Q: What is the target?

A: A secreted protein from Nocardia, or possibly one domain of it.

Q: Here are the starting sequences.

Target: MINRRLSRIGFLAATAAMALAPVAAAPAHADTPFNAPEVSFNGAGTGAVSATLRNPNDRGACWAEASIGDQRVFFGDSDPLDGYEEPARNDTLAKVGQTVTVTLSGLEPGSTIQVRGGCVNKWEEQFTDFVAITVPTTGTPPATGSFGF

Binder, an 87-residue minibinder: QAESLTPEQQRAALERFERYAEERLERVKDKEEAKKIKKKAERLVKFLKEMMKEAEGAGEPFTPEQSQVFLSRMKRFLLKLKRFEDQ

Predicted structure:
Amino acid sequence: MINRRLSRIGFLAATAAMALAPVAAAPAHADTPFNAPEVSFNGAGTGAVSATLRNPNDRGACWAEASIGDQRVFFGDSDPLDGYEEPARNDTLAKVGQTVTVTLSGLEPGSTIQVRGGCVNKWEEQFTDFVAITVPTTGTPPATGSFGF
Amino acid sequence: QAESLTPEQQRAALERFERYAEERLERVKDKEEAKKIKKKAERLVKFLKEMMKEAEGAGEPFTPEQSQVFLSRMKRFLLKLKRFEDQ
């Protein structure tokens, strides 16, 4: 975004909010932080990576995703938009307190991809940092599981 | 550089999203899938408009964090749509 020099208008709005309320406007759980998922990624056989993720929050839904080139691909065909509207319809989203394991397949064996987890609710989102993982080629993926990613 | 979106900026971003999504949906070869995606886009637009109405009704402008969520949802939809165009 390019509007850094126009912060005076944002300043006026931000000043009004800061002058009146010490608390962020998060209405239902103002004193409960919203956290990124607890996530780990492992090789899942040739051309596949699995994500095991837990939603540690009391609200929202979480997923895992990969950045491959300029594209964003979601593990298990997760749709973060469903977590926003109808999370119960998507088994691949981690609901409140839930742990799920989801897989991303059809990847080029031996390639390196960037992966992360994210959580969302109506007003908030939090992500883990992207980490690199090498897509398994053949055999037992855990030879690289803890050290190689 | 998180900045709050004004209501006018929110409307402009949503209008650009609607135009761009419509144009990209015409490129999706699987017509049944395109119809499903179009309905998701319409539901997303409705939900984003509800966010705008809720903030306006409360008299509280979007915070920078809320503005980022507003924008990121449209961006995520477009990233998902791009995958279908590459089929």
């Amino acid at each position: 975004m390019i509007n850094r020099r126009l912060s005076r208008i944002g300043f006026l709005a931000a000043t009004a909010a800061m002058a009146l309320a010490p608390v962020a406007a998060a209405p239902a759980h103002a004193d409960t932080p919203f956290n990124a998922p607890e996530v780990s990624f492992n090789g899942a056989g040739t051309g596949a990576v699995s994500a095991t993720l837990r939603n540690p929050n009391d609200r929202g839904a979480c997923w895992a995703e990969a950045s491959i080139g300029d594209q964003r691909v979601f593990f298990g065909d997760s749709d973060p938009l469903d977590g926003y509207e109808e999370p119960a319809r998507n088994d691949t989203l981690a609901k409140v307190g839930q742990t799920v394991t989801v897989t991303l397949s059809g990847l080029e064996p031996g390639s390196t991809i960037q992966v992360r987890g994210g959580c969302v609710n109506k007003w908030e989102e939090q992500f883990t940092d992207f980490v690199a993982i090498t897509v398994p080629t053949t055999g037992t993926p855990p030879a690289t599981g803890s050290f190689g990613f | 550089q998180a900045e709050s979106l004004t209501p006018e900026q929110q409307r402009a971003a949503l209008e650009r999203f609607e135009r761009y999504a419509e144009e990209r949906l015409e490129r999706v070869k699987d017509k049944e899938e395109a119809k499903k995606i179009k309905k998701k886009a319409e539901r997303l637009v409705k939900f984003l408009k509800e966010m705008m109405k809720e903030a306006e009704g409360a008299g509280e402008p979007f915070t920078p964090e809320q503005s980022q969520v507003f924008l990121s949802r449209m961006k995520r939809f477009l990233l998902k749509l791009k995958r279908f165009e590459d089929q």

Where do they meet?

A: The binder's second and third helices cover the target's Leu81, Tyr84, Lys122 and Trp123, alongside acidic residues such as Asp79 and Glu85. All structures and binding effects here come from computation, not measurement. Each mutant is built from and compared with the reference, the best design so far.

Q: True or false: leucine in place of the binder's Phe77 is predicted to loosen binding.

A: False; predicted binding is roughly equal. The pose shifts, but either third-helix side chain rests against target Leu81, so the ring seems dispensable. Phe77 stays.

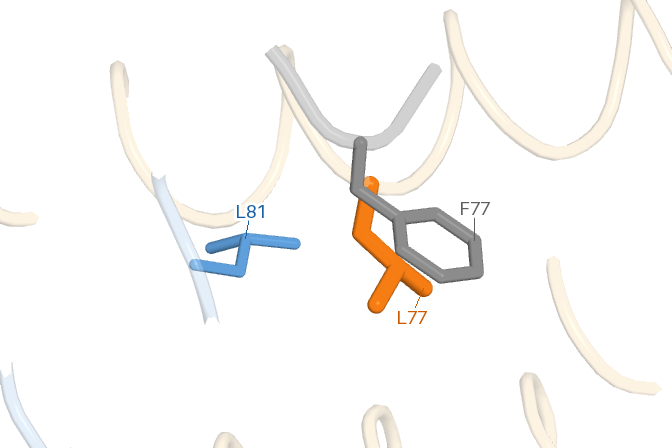
Leucine replacing Phe77 near target Leu81, with the old side chain gray, the new one orange and target residues blue. Dashes in these pictures mark polar contacts in a single prediction; only those that persist from model to model count as bonds in the text.

Q: Is methionine in place of the binder's Gln9 predicted to strengthen or weaken binding?

A: Neither; it stays about the same. Neither residue makes lasting contact from the first helix, though binder Arg76 now meets target Pro80. The swap is dropped.

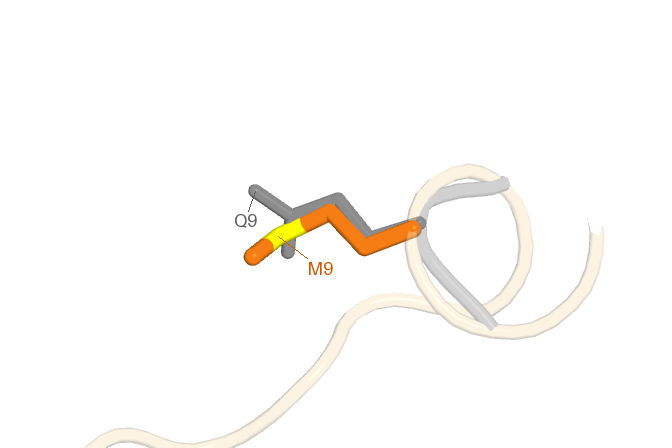
Methionine replacing Gln9, with no target residue close enough to draw.

Q: Classify the predicted effect on binding of histidine in place of the binder's Lys40 together with asparagine in place of its Arg73.

A: Sharply decreased, with no reliable pose, so both are dropped. Lys40, in the second helix, forms salt bridges with target Asp79 and Asp82. Arg73, in the third, hydrogen-bonds to target Tyr84 and the backbone of Asn121 and Lys122. Shorter, largely neutral replacements probably cannot maintain these links, but the blame cannot be divided.

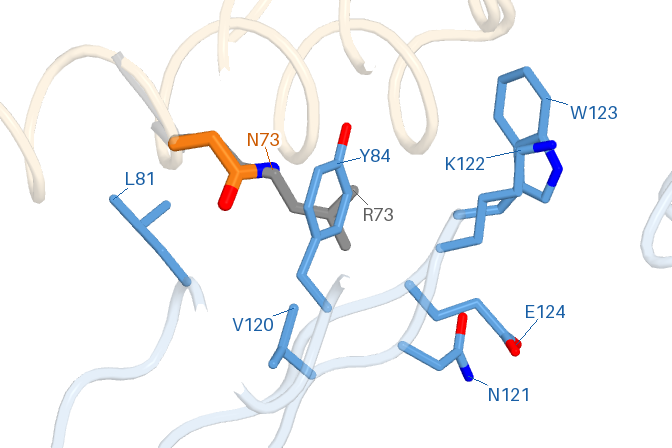
Asparagine replacing Arg73 near target Tyr84, Asn121 and Lys122.

Q: True or false: leucine in place of the binder's Glu3 lowers predicted affinity.

A: False; it is about level. The pose moves, but this loop position has no steady partner either way. Glu3 remains.

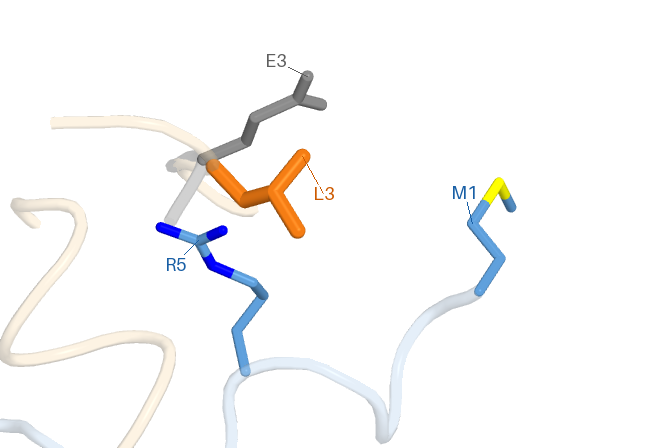
Leucine replacing Glu3, with target Met1 and Arg5.

Q: Should glutamate in place of the binder's Gln66 strengthen or weaken modelled binding?

A: It is predicted to strengthen it. This third-helix position keeps its packing on target Trp123, and the new negative charge adds a salt bridge to target Arg5. As the pose shifts, binder Glu60 pairs with target Arg8, and binder Arg76 and Lys80 reach target Phe74. This becomes the reference.

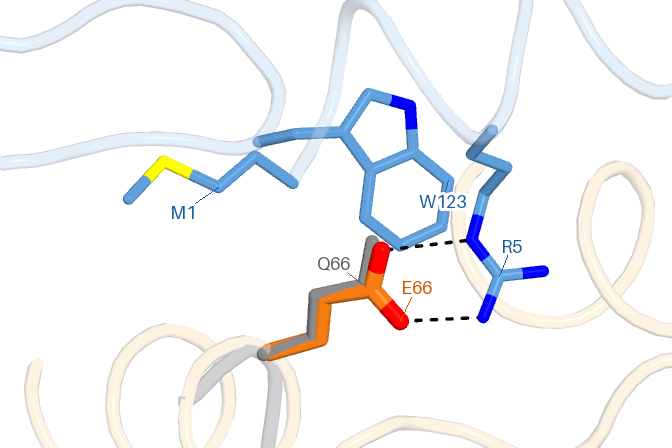
Glutamate replacing Gln66 near target Arg5 and Trp123.

Q: Classify the predicted effect of valine in place of the binder's Thr63.

A: Binding decreases, so Thr63 stays. Neither loop residue steadily touches the target, leaving the loss unexplained by contacts. Threonine's hydroxyl may stabilize the start of the third helix.

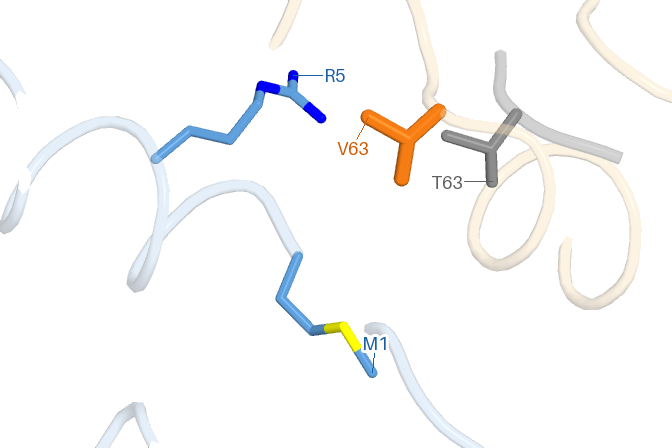
Valine replacing Thr63, with target Met1 and Arg5.

Q: True or false: glutamates in place of the binder's Lys39 and Ala58 weaken predicted binding.

A: False; the mutant is predicted to bind more tightly, and both second-helix swaps enter the reference. Ala58 only grazes target Arg5, whereas Glu58 packs against it and forms a salt bridge. Position 39 has no stable contact before or after. The bridge is a plausible cause, but neither swap is tested alone.

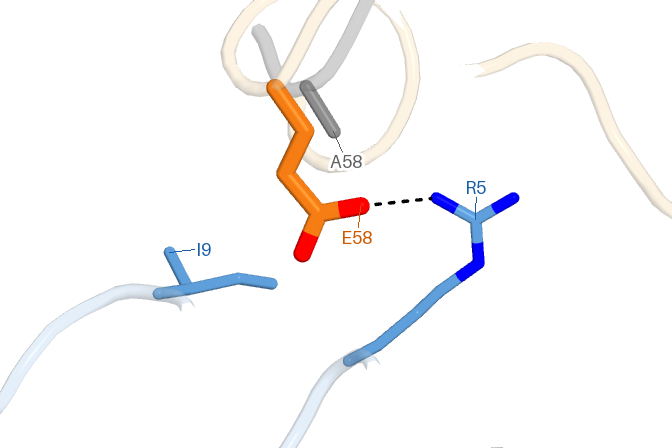
Glutamate replacing Ala58 near target Arg5 and Ile9.

Q: Is lysine in place of the binder's Glu54 expected to strengthen or weaken binding?

A: It is predicted to weaken it greatly, and no dependable pose emerges. Glu54, in the second helix, pairs with target Lys122 and lies against target Trp123. A positive charge here probably repels Lys122. The reference stands.

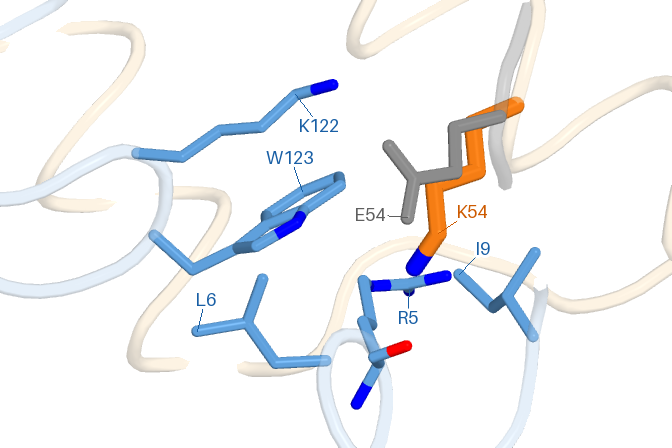
Lysine replacing Glu54 near target Lys122 and Trp123.

Q: Classify the predicted effect of proline in place of the binder's Leu79.

A: Binding decreases. Leucine packs against target Arg72, which proline hardly reaches. Binder Lys80 also loses target Phe74, and binder Lys82 its salt bridge to target Asp70. Proline lacks a backbone hydrogen-bond donor and probably distorts the third helix. Leu79 stays.

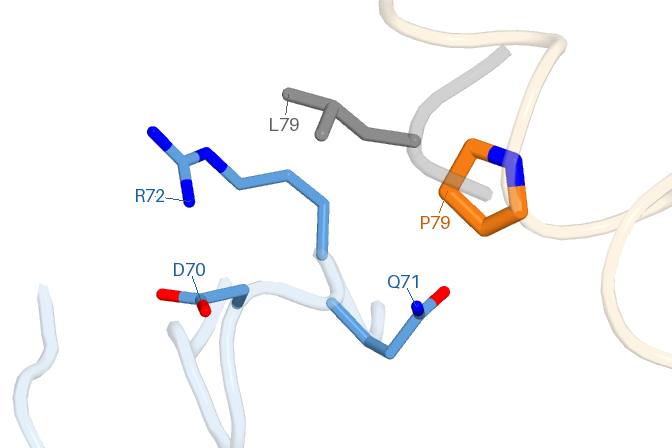
Proline replacing Leu79 near target Asp70, Gln71 and Arg72.

Q: True or false: glutamine back in place of the binder's Glu66 loosens predicted binding.

A: True, by a wide margin. Packing on target Trp123 survives, but the bridge to target Arg5 goes, the pose shifts, and binder Glu58 and Glu60 lose Arg5 too. The charge at 66 appears to anchor the whole cluster, and is kept.

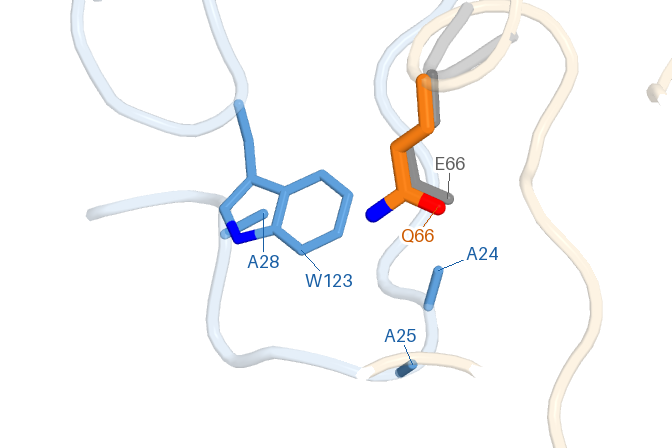
Glutamine replacing Glu66, with target Ala24, Ala25, Ala28 and Trp123.

Q: Is arginine in place of the binder's Glu65 predicted to strengthen or weaken binding?

A: Neither; it barely changes. Glutamate has no steady partner at this third-helix position, while arginine hydrogen-bonds to the backbone of target Glu125. An extra contact need not pay, perhaps because fixing a flexible side chain has a cost. Glu65 stays.

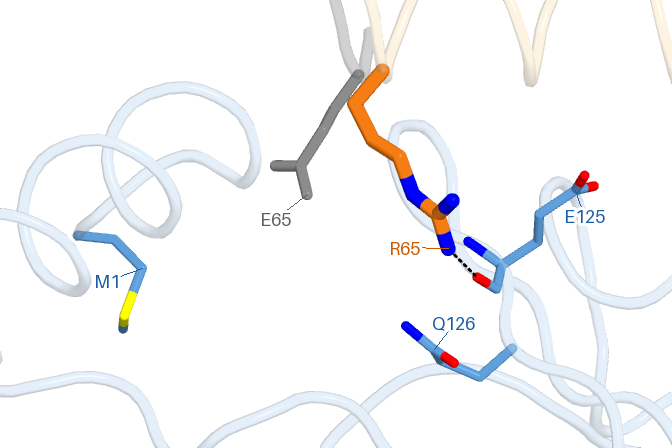
Arginine replacing Glu65 near target Met1, Glu125 and Gln126.

Q: Classify the predicted effect of proline in place of the binder's Glu58.

A: Binding decreases, so Glu58 remains. Proline gives up the packing and salt bridge with target Arg5, and binder Glu60, Pro61 and Glu66 lose bonds to that arginine as well. Lost charge and an altered backbone could both contribute.

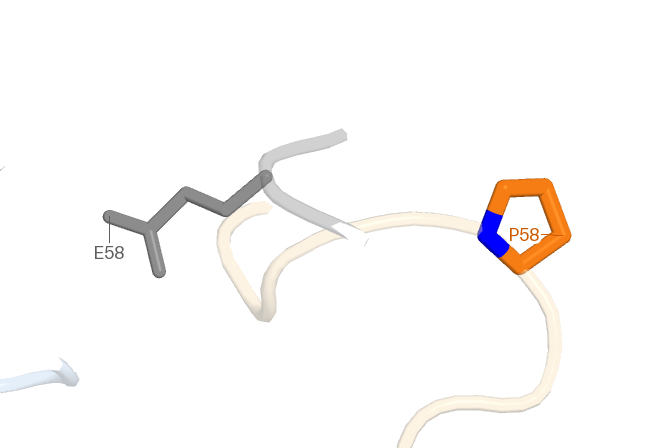
Proline replacing Glu58, with no target residue near enough to show.

Q: True or false: glutamine in place of the binder's Glu54 reduces predicted affinity.

A: False; predicted affinity rises, making this the reference. The salt bridge to target Lys122 gives way to hydrogen bonds with both Lys122 and Trp123, and packing on Trp123 persists. Binder Phe47 also gains contact with target Glu85, and binder Lys82 with target Gln71. Given the lysine result, this spot seems to reject positive charge yet favor an amide, which both donates and accepts hydrogen bonds, over an acid.

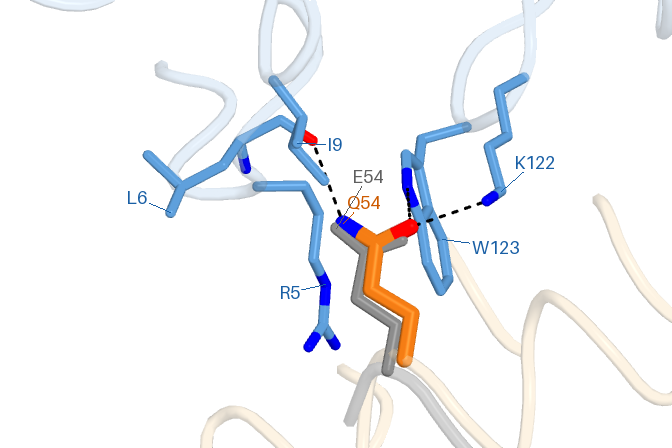
Glutamine replacing Glu54 near target Lys122 and Trp123.

Q: Would arginine in place of the binder's Phe47 strengthen or weaken modelled binding?

A: It is predicted to weaken it severely. From the second helix, phenylalanine packs against target Tyr84, Glu85 and Lys122. Arginine keeps only Glu85, adding a salt bridge, while binder Leu44 and Arg76 lose Tyr84. One charge pair apparently cannot replace the ring's packing. Phe47 stays.

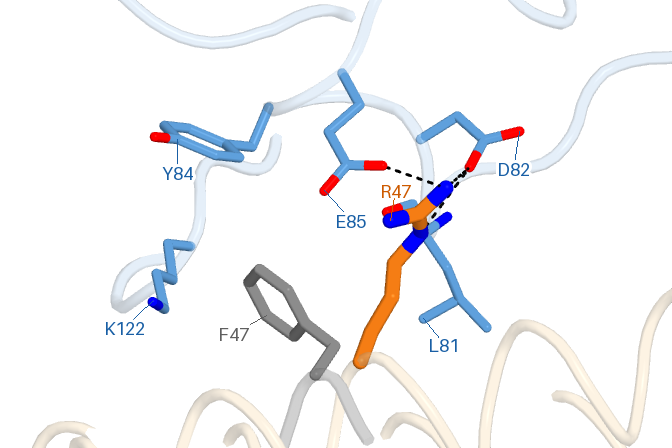
Arginine replacing Phe47 near target Tyr84, Glu85 and Lys122.

Q: Classify the predicted effect of glycine in place of the binder's Ala55.

A: Binding is greatly decreased, and Ala55 is retained. Alanine merely brushes target Arg5 and Trp123, and glycine has no steady contact. Yet binder Gln54 loses its hydrogen bonds to target Lys122 and Trp123, and binder Glu58 its bridge to target Arg5. Flexible glycine probably loosens the helix that positions them.

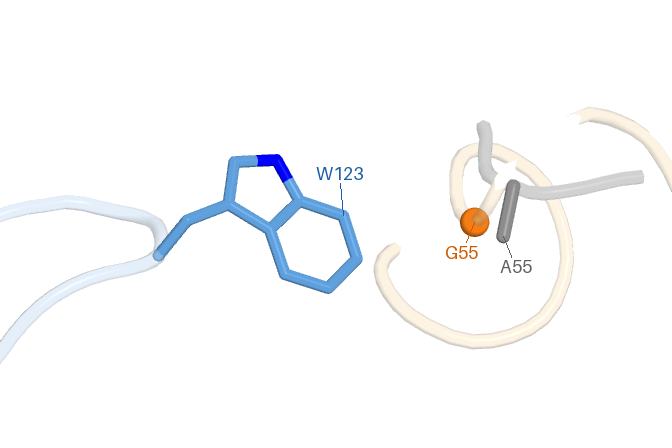
Glycine replacing Ala55 near target Trp123.

Q: True or false: asparagine in place of the binder's Asp86 weakens predicted binding.

A: False; predicted binding tightens, and the swap joins the reference. Aspartate, late in the third helix, hydrogen-bonds to target Gln71 but sits near the like charge of target Asp70. Asparagine scarcely touches Gln71, and binder Lys82 loses that contact, so relief from repulsion is the likely benefit.

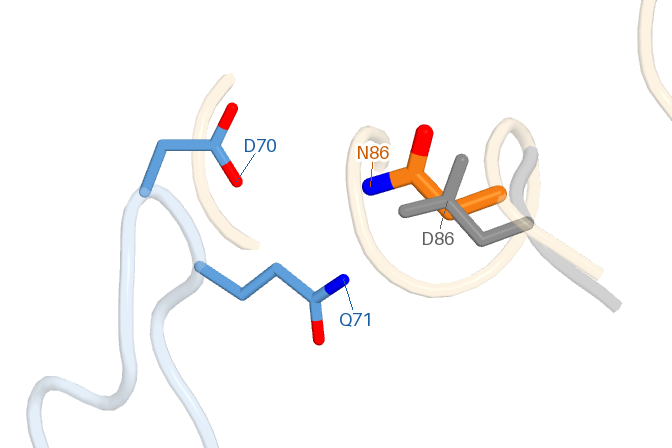
Asparagine replacing Asp86 near target Asp70 and Gln71.

Q: Is arginine in place of the binder's Lys40 predicted to strengthen or weaken binding?

A: To weaken it considerably, so Lys40 stays. Arginine preserves the salt bridge to target Asp79 and adds packing there. Farther off, binder Met51 loses its contact with target Lys122, binder Gln54 its hydrogen bond to target Trp123, and binder Arg76 its packing on target Trp63. The local contacts do not explain this; the bulkier group may nudge the binder out of position.

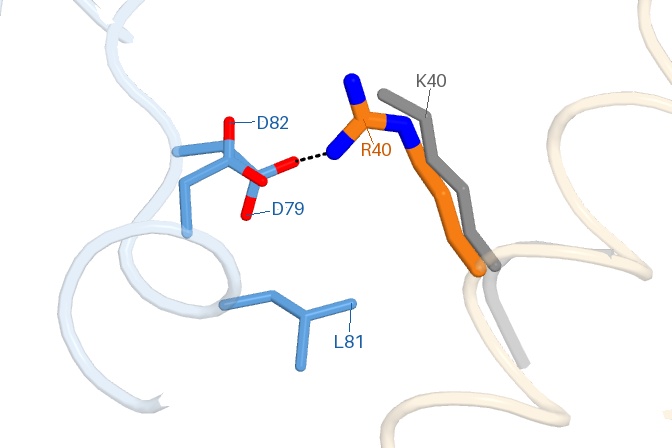
Arginine replacing Lys40 near target Asp79, Leu81 and Asp82.

Q: Which design is best overall?

A: The one carrying Glu39, Gln54, Glu58, Glu66 and Asn86. It is predicted to bind far better than the start, with a confidently modelled interface.

Final binder: QAESLTPEQQRAALERFERYAEERLERVKDKEEAKKIKEKAERLVKFLKEMMKQAEGEGEPFTPEESQVFLSRMKRFLLKLKRFENQ

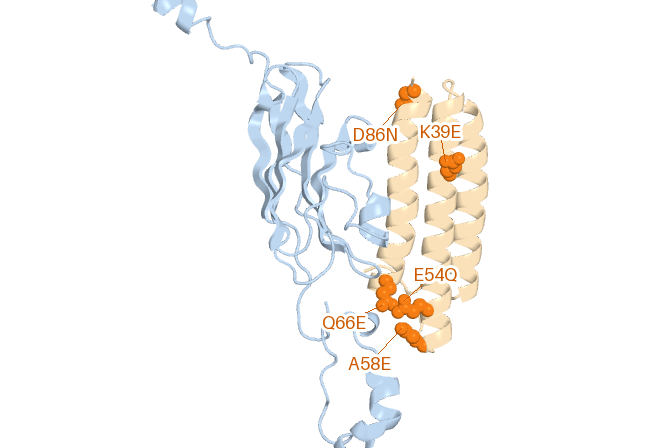
The final complex, with the target pale blue, the binder pale orange and side chains that differ from the start as orange spheres.

Q: What does this target want from a binder?

A: The predictions favor acidic side chains facing target Arg5, most clearly at binder position 66 and probably at 58. They favor aromatic Phe47 against target Tyr84, a neutral amide at 54 beside target Lys122 and Trp123, and another at 86 near target Asp70. Position 40 does better with lysine than arginine opposite target Asp79, and Leu79 suits the flank of target Arg72. Binder Met51, Phe62 and Val69 pack around target Trp123, while binder Arg73 and Arg76 engage target Tyr84, though none of these five is tested alone.

The predictions disfavor positive charge at binder positions 47 and 54, glycine at 55, proline at 58 or 79, and valine at 63. Across the site, they favor matched charges that leave the helices and neighboring contacts intact.